Biochemist: The target is HI_0925, an uncharacterized Haemophilus influenzae protein: MQPYEKYLKLNSQKLRADQTDTERKLWQRINRDQLLGFRFNRQKPLLSYIVDFYCAKTKLIIELDGSQHYKPDYQEKDALRDAELNSLGFTVMRFSNDEVMREIEAVVEQIYLFLENVRTD

The starting nanobody is: QVQLVETGGGLVQPGGSLRLSCTASGFTFSSYAMNWVRQAPGKGLEWLSLIGRLEGFTSYADSVKGRFTISRDNAKNTLYLQMNSLQPDDTAVYFCARPSKKIPTGLGRNYDHWGQGTQVTVSS

Predicted structure:
Amino acid sequence: MQPYEKYLKLNSQKLRADQTDTERKLWQRINRDQLLGFRFNRQKPLLSYIVDFYCAKTKLIIELDGSQHYKPDYQEKDALRDAELNSLGFTVMRFSNDEVMREIEAVVEQIYLFLENVRTD
Amino acid sequence: QVQLVETGGGLVQPGGSLRLSCTASGFTFSSYAMNWVRQAPGKGLEWLSLIGRLEGFTSYADSVKGRFTISRDNAKNTLYLQMNSLQPDDTAVYFCARPSKKIPTGLGRNYDHWGQGTQVTVSS
Repeated sequence: MQPYEKYLKLNSQKLRADQTDTERKLWQRINRDQLLGFRFNRQKPLLSYIVDFYCAKTKLIIELDGSQHYKPDYQEKDALRDAELNSLGFTVMRFSNDEVMREIEAVVEQIYLFLENVRTD
Repeated sequence: QVQLVETGGGLVQPGGSLRLSCTASGFTFSSYAMNWVRQAPGKGLEWLSLIGRLEGFTSYADSVKGRFTISRDNAKNTLYLQMNSLQPDDTAVYFCARPSKKIPTGLGRNYDHWGQGTQVTVSS
């Protein structure tokens, strides 16, 4: 393996590990219907996309973006994707890996407030 | 019109306790989650705690977890903060705050109303 290929592979493995830890951390706070009784699914296929977390009853989509996701190409594609999903009645919340890892309580609070507002009682 | 009025502040010795109240009017209190925030002298706002509108969902900042307890009485339109083991760095103006129902464009706490605050001073 050439030095550049080994470097790229090591960086890719670290990025995947960081995303896995981030997904696990948030999942532990929203799984098992623990937020107001709403069920979430992971890695849900919707249209032509796979979303990180999805609540079917409220049509809430939660996406976890790596800290390197500020490039214009990614932002433009995310905006088009979100616009398509919004036109079909979905709501998309995006959190960075840093937000989840460093401010999990604020992330859960934002999700909770959305779920509480759409629950009609 | 929406009104939030904080009471219960005062001067207390280190290690002491206080119970803050926030009386709400002009809106359906039971339809909102509610927050406590504070502002120490010369500092920005610090979020302290949130309580859900109907159930026992509560959340606390690490700086107050285990010492402060948020509660509410929807029949009295009143939010409470029980503060124990108070220390000098808890000295601040304390506010109750109503969250905005707009979805923020990132990780931020948005409040559309808060009261005038109540002063808590912890000093020997």

What is the site like?

Structural biologist: It is mostly helical, mixing the target's acidic E109 and E116 with Y112, L113 and F114, alongside strand residue F95 and loop residue L36. Numbering runs sequentially along each chain, without an antibody scheme. All structures and binding effects here are computed, not measured.

Biochemist: What does F57Y, or F57->Y, do in the nanobody's CDR2?

Structural biologist: The starting design has no reliable placement, so F57's contacts are unknown. The mutation is predicted to be beneficial, and this variant becomes the template, the best design so far. Y57 lies against target E109 and Y112 and hydrogen-bonds to E109, so its hydroxyl may help settle the pose.

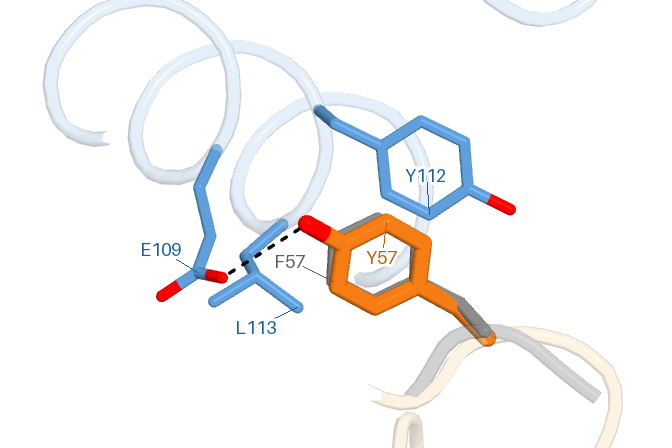
F57->Y near target E109, Y112 and L113, with the old binder overlaid on the new pose (old side chain gray, new orange, target blue). Here and below, any dashes link polar atoms that lie close in one sampled model; the description keeps to bonds found in a majority of the models.

Biochemist: And P104->S, in CDR3?

Structural biologist: P104 rests against target Q110. The modelled interface deteriorates sharply, leaving no dependable pose. Proline's rigidity may support this template's loop.

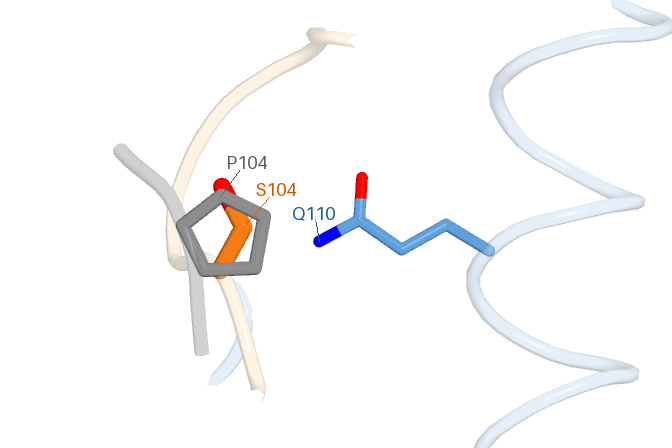
P104->S beside target Q110.

Biochemist: What about P99->T + T105->P + G108->R?

Structural biologist: None of these CDR3 residues consistently touches the target. The combination is expected to help and becomes the template. The new residues make no lasting contacts either, and binder K101 loses its hydrogen bond to target N117. Loop shape may be responsible, but no single mutation can be credited.

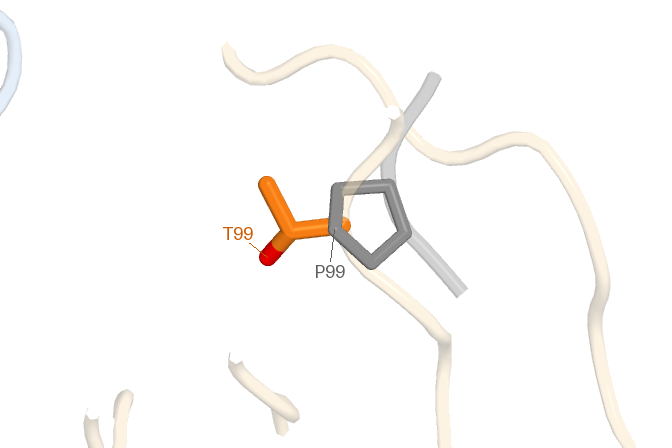
P99->T, with no target residue close enough to draw.

Biochemist: Does K102->R change anything?

Structural biologist: K102, in CDR3, has no stable target partner, and the swap is predicted to be neutral. Arginine finds no partner either, and the template stays.

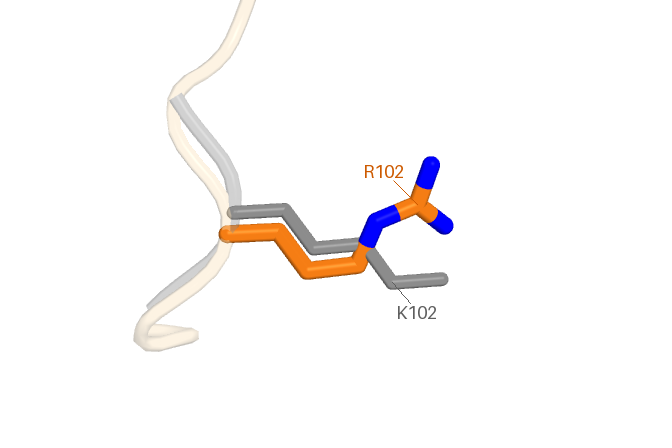
K102->R, with no target residue nearby.

Biochemist: How about G52->K + K101->L + L107->H?

Structural biologist: G52 in CDR2 grazes target E116. In CDR3, K101 contacts target N117, and L107 nestles among target F95, E99, E103, A106 and V107. This variant is expected to be a far weaker binder and cannot be reliably placed. Crowding at 52 or polarity at 107 could contribute, but the mutations cannot be separated.

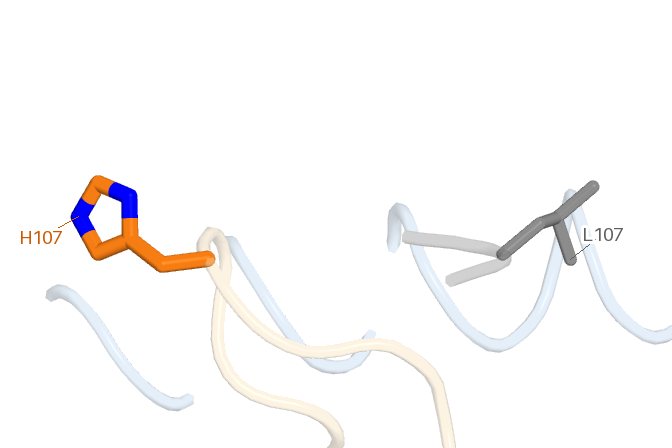
L107->H, with the old binder overlaid on the new pose and no target residue nearby.

Biochemist: What happens with S59->K?

Structural biologist: S59, in CDR2, hydrogen-bonds to target E109. The predicted effect is neutral. Lysine only brushes target E105 and E109, and other CDR2 hydrogen bonds disappear, while binder K101 regains its bond to target N117. Positive charge near these acids apparently offers no net gain.

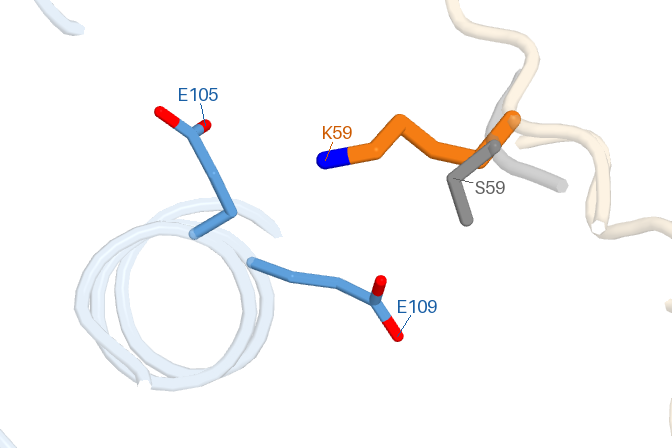
S59->K near target E105 and E109.

Biochemist: And L54->Y + Y57->F + K102->S?

Structural biologist: In CDR2, L54's backbone bonds to target E116 and Y57 bonds to target E109; K102 has no partner. The modelled interface is about as good as before. F57 loses the hydrogen bond, while Y54 contacts target L36, E116 and R119 and bonds to D121. Gains and losses may cancel.

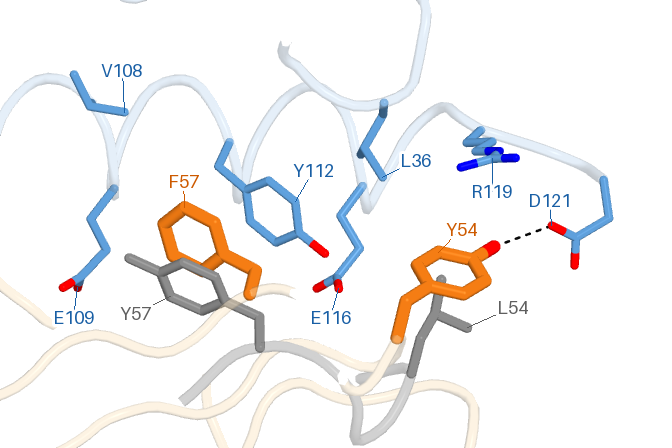
L54->Y + Y57->F near target L36, E109, Y112, E116, R119 and D121.

Biochemist: What about Y57->F alone?

Structural biologist: Y57 leans on target E109 and Y112, bonding to the former. Reverting it is expected to hurt. Phenylalanine keeps both neighbours but cannot form the bond, suggesting that the hydroxyl is useful and that the previous variant compensates for its loss.

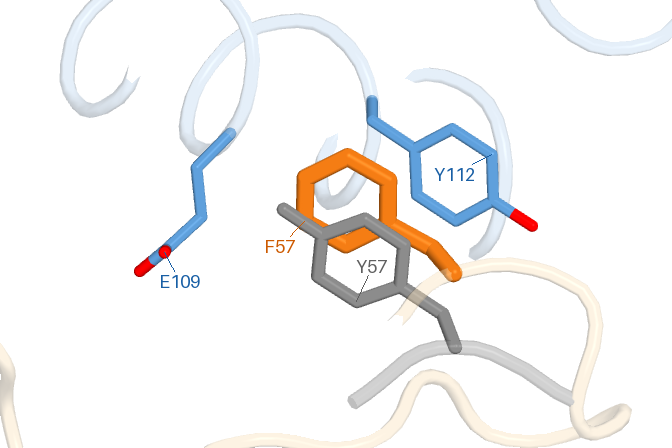
Y57->F beside target E109 and Y112.

Biochemist: And Y57->V + K101->N + P104->L?

Structural biologist: Besides Y57's contacts, this involves K101 against target N117 and P104 skimming target Q110. The set is predicted to be strongly deleterious. N101 bonds to target N117, but V57 keeps only target Y112, and binder L50 and S59 also lose target E109. That retreat may matter, though no mutation is isolated.

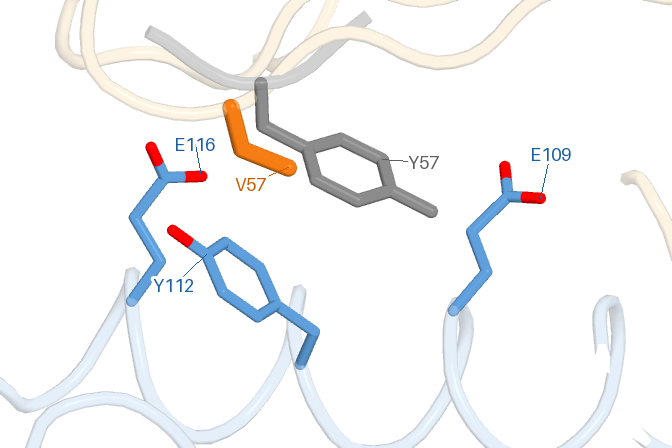
Y57->V near target E109, Y112 and E116.

Biochemist: How does P104->S fare on the current template?

Structural biologist: P104 now only skims target Q110. Here the mutation is predicted to be neutral, with serine touching just as lightly. The three CDR3 mutations adopted since may make the loop less dependent on this proline.

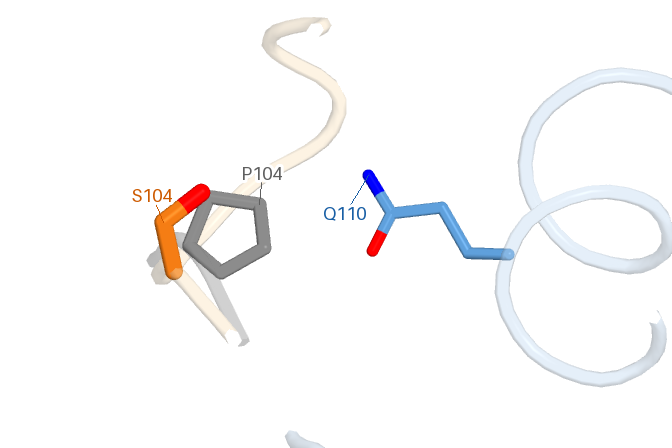
P104->S next to target Q110.

Biochemist: What of R109->H, in CDR3?

Structural biologist: Binder R109 forms a salt bridge with target E109. Predicted binding hardly changes. Histidine hydrogen-bonds to the same glutamate, so a polar partner may suffice.

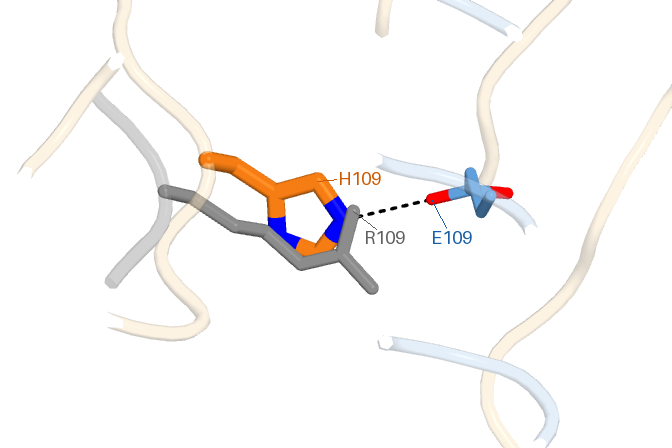
Binder R109->H beside target E109.

Biochemist: And S59->H?

Structural biologist: S59 donates a hydrogen bond to target E109. The modelled interface holds level, so serine stays. Histidine keeps that bond and reaches target E105 and A106, but binder Y57 loses its bond to E109, perhaps offsetting the gain.

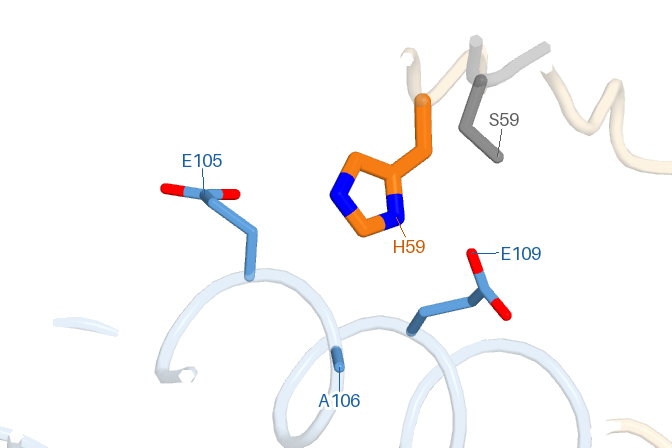
S59->H near target E105, A106 and E109.

Biochemist: What does R53->S do in CDR2?

Structural biologist: R53 lies against target E116, bonding to it and to target R119's backbone. The modelled interface improves, making this the template. Serine's side chain bonds to target E116, and its backbone to Y112 and E116. Binder L54 gains contact with target L36 and R119 and a backbone bond to Y112. A smaller residue probably lets the loop seat more snugly.

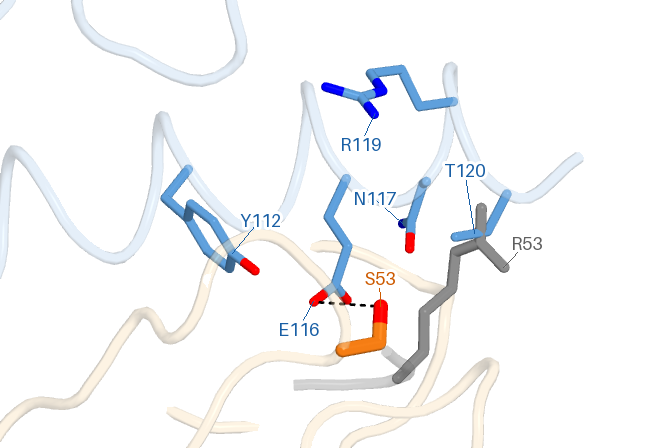
R53->S near target Y112, E116, N117, R119 and T120.

Biochemist: And L50->N?

Structural biologist: L50, in CDR2, sits against target E109 and L113. Asparagine is expected to hurt badly, and no convincing pose remains. A polar amide is probably a poor replacement for leucine against a hydrophobic neighbour.

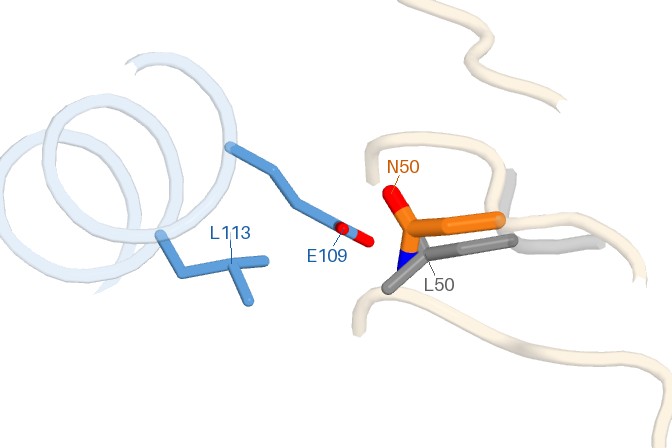
L50->N beside target E109 and L113.

Biochemist: What about L54->Y by itself?

Structural biologist: L54 now touches target L36, E116, R119 and T120. The mutation is predicted to be deleterious. Tyrosine loses the first two contacts, and binder E55 loses target L36 and its salt bridge to R119. The ring may be too bulky for the loop as it sits with S53.

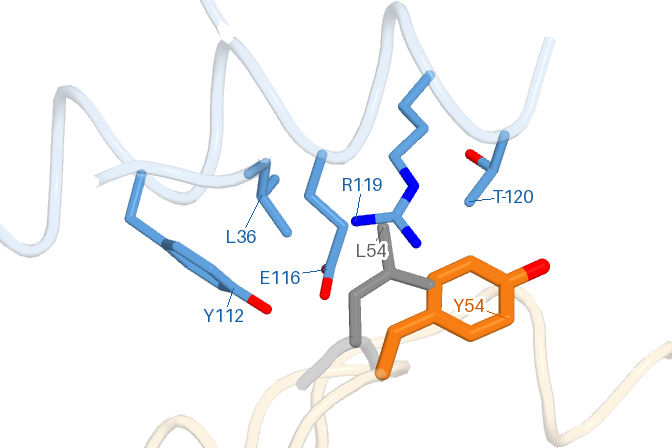
L54->Y near target L36, Y112, E116, R119 and T120.

Biochemist: How about T99->Q?

Structural biologist: In this template, T99 in CDR3 touches target L113. The change is expected to be neutral. Glutamine preserves that contact, suggesting some latitude in size.

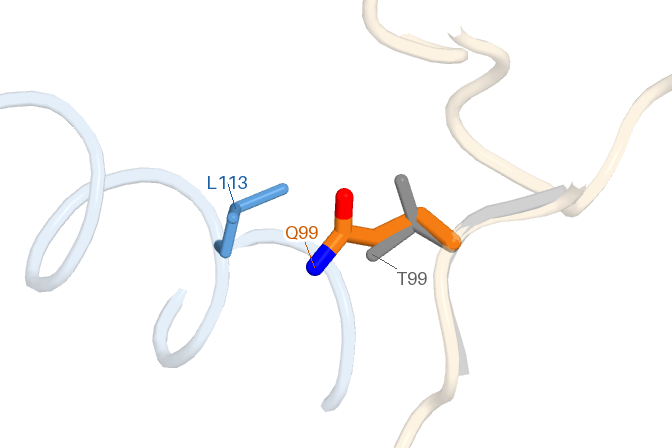
T99->Q beside target L113.

Biochemist: And S53->K?

Structural biologist: S53 hydrogen-bonds to target Y112 and E116. The variant is expected to be a weaker binder. Lysine gains a salt bridge to target D121 and bonds to N117 and T120, but binder positions 53 and 54 lose their backbone bonds to target Y112. Loop seating seems to outweigh the added contacts.

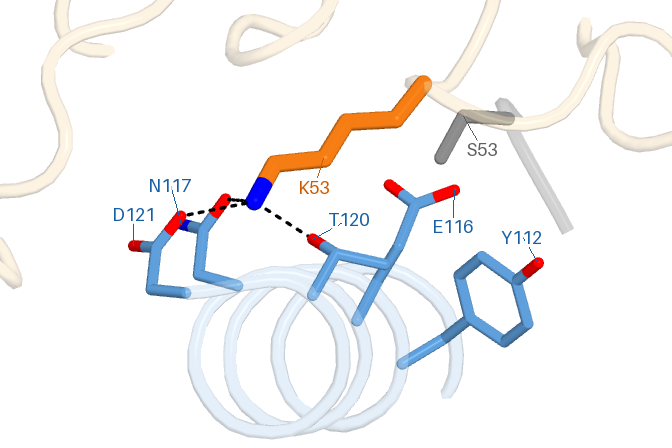
S53->K near target Y112, E116, N117, T120 and D121.

Biochemist: What about S53->N?

Structural biologist: This replaces the same serine beside target Y112 and E116, and the modelled interface deteriorates greatly. Asparagine bonds to target T120, but the backbone bonds to Y112 again vanish. The contacts don't explain why it fares worse than the longer lysine.

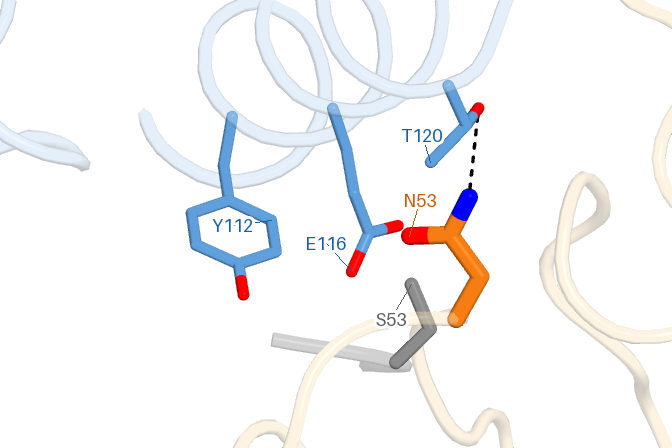
S53->N near target Y112, E116 and T120.

Biochemist: And L107->P?

Structural biologist: L107 occupies the target patch around F95, A106 and V107. Proline is predicted to be neutral. It retains all of leucine's partners except target E103, so another nonpolar residue can apparently serve.

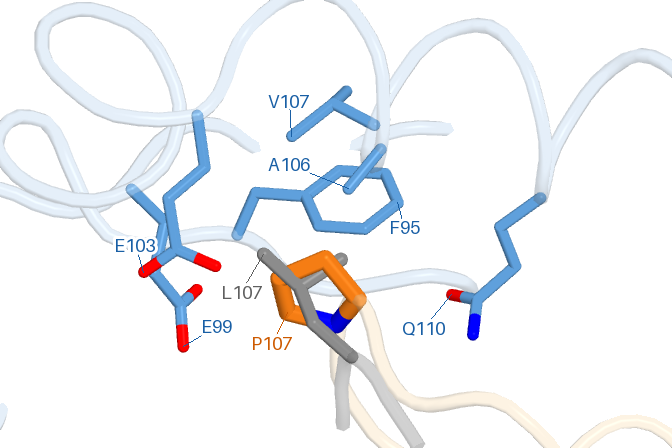
L107->P near target F95, E99, E103, A106, V107 and Q110.

Biochemist: Which design is best overall?

Structural biologist: The template carrying R53->S + F57->Y + P99->T + T105->P + G108->R. It is expected to be a far stronger binder than the start, with moderate confidence in its modelled interface. Its sequence is: QVQLVETGGGLVQPGGSLRLSCTASGFTFSSYAMNWVRQAPGKGLEWLSLIGSLEGYTSYADSVKGRFTISRDNAKNTLYLQMNSLQPDDTAVYFCARTSKKIPPGLRRNYDHWGQGTQVTVSS

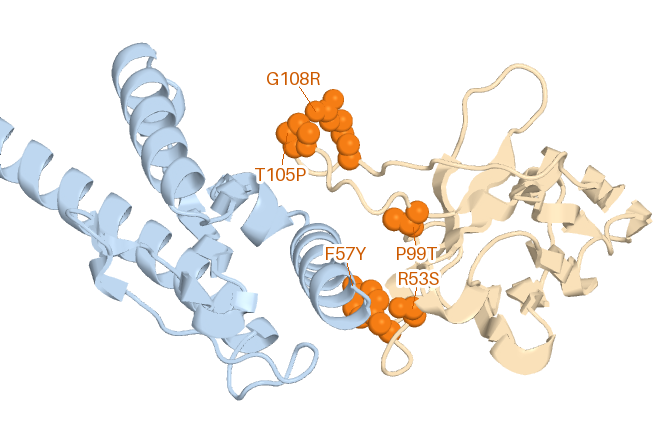
The final complex, with target pale blue, binder pale orange and mutated side chains as orange spheres.

Biochemist: So what does this target want from a binder?

Structural biologist: The predictions favor a closely seated CDR2: serine at 53 bonding to target Y112 and E116, leucines at 50 and 54 against target L113 and L36 respectively, and tyrosine at 57 on target E109 and Y112. Binder E55 pairs with target R119, while hydrogen-bond donors at binder 59 and 109 engage target E109 and tolerate some substitution.

In CDR3, they favor a nonpolar residue at 107 near target F95. Binder I103 contacts target L113 and F114, binder K101 meets target N117, and the loop's backbone bonds to target Q110, though these contributions are not isolated.

They disfavor asparagine at 50, lysine or asparagine at 53, tyrosine at 54 alongside S53, and removing Y57's hydroxyl without compensation. Replacing P104 calls for care, since its predicted effect depends on the rest of the loop.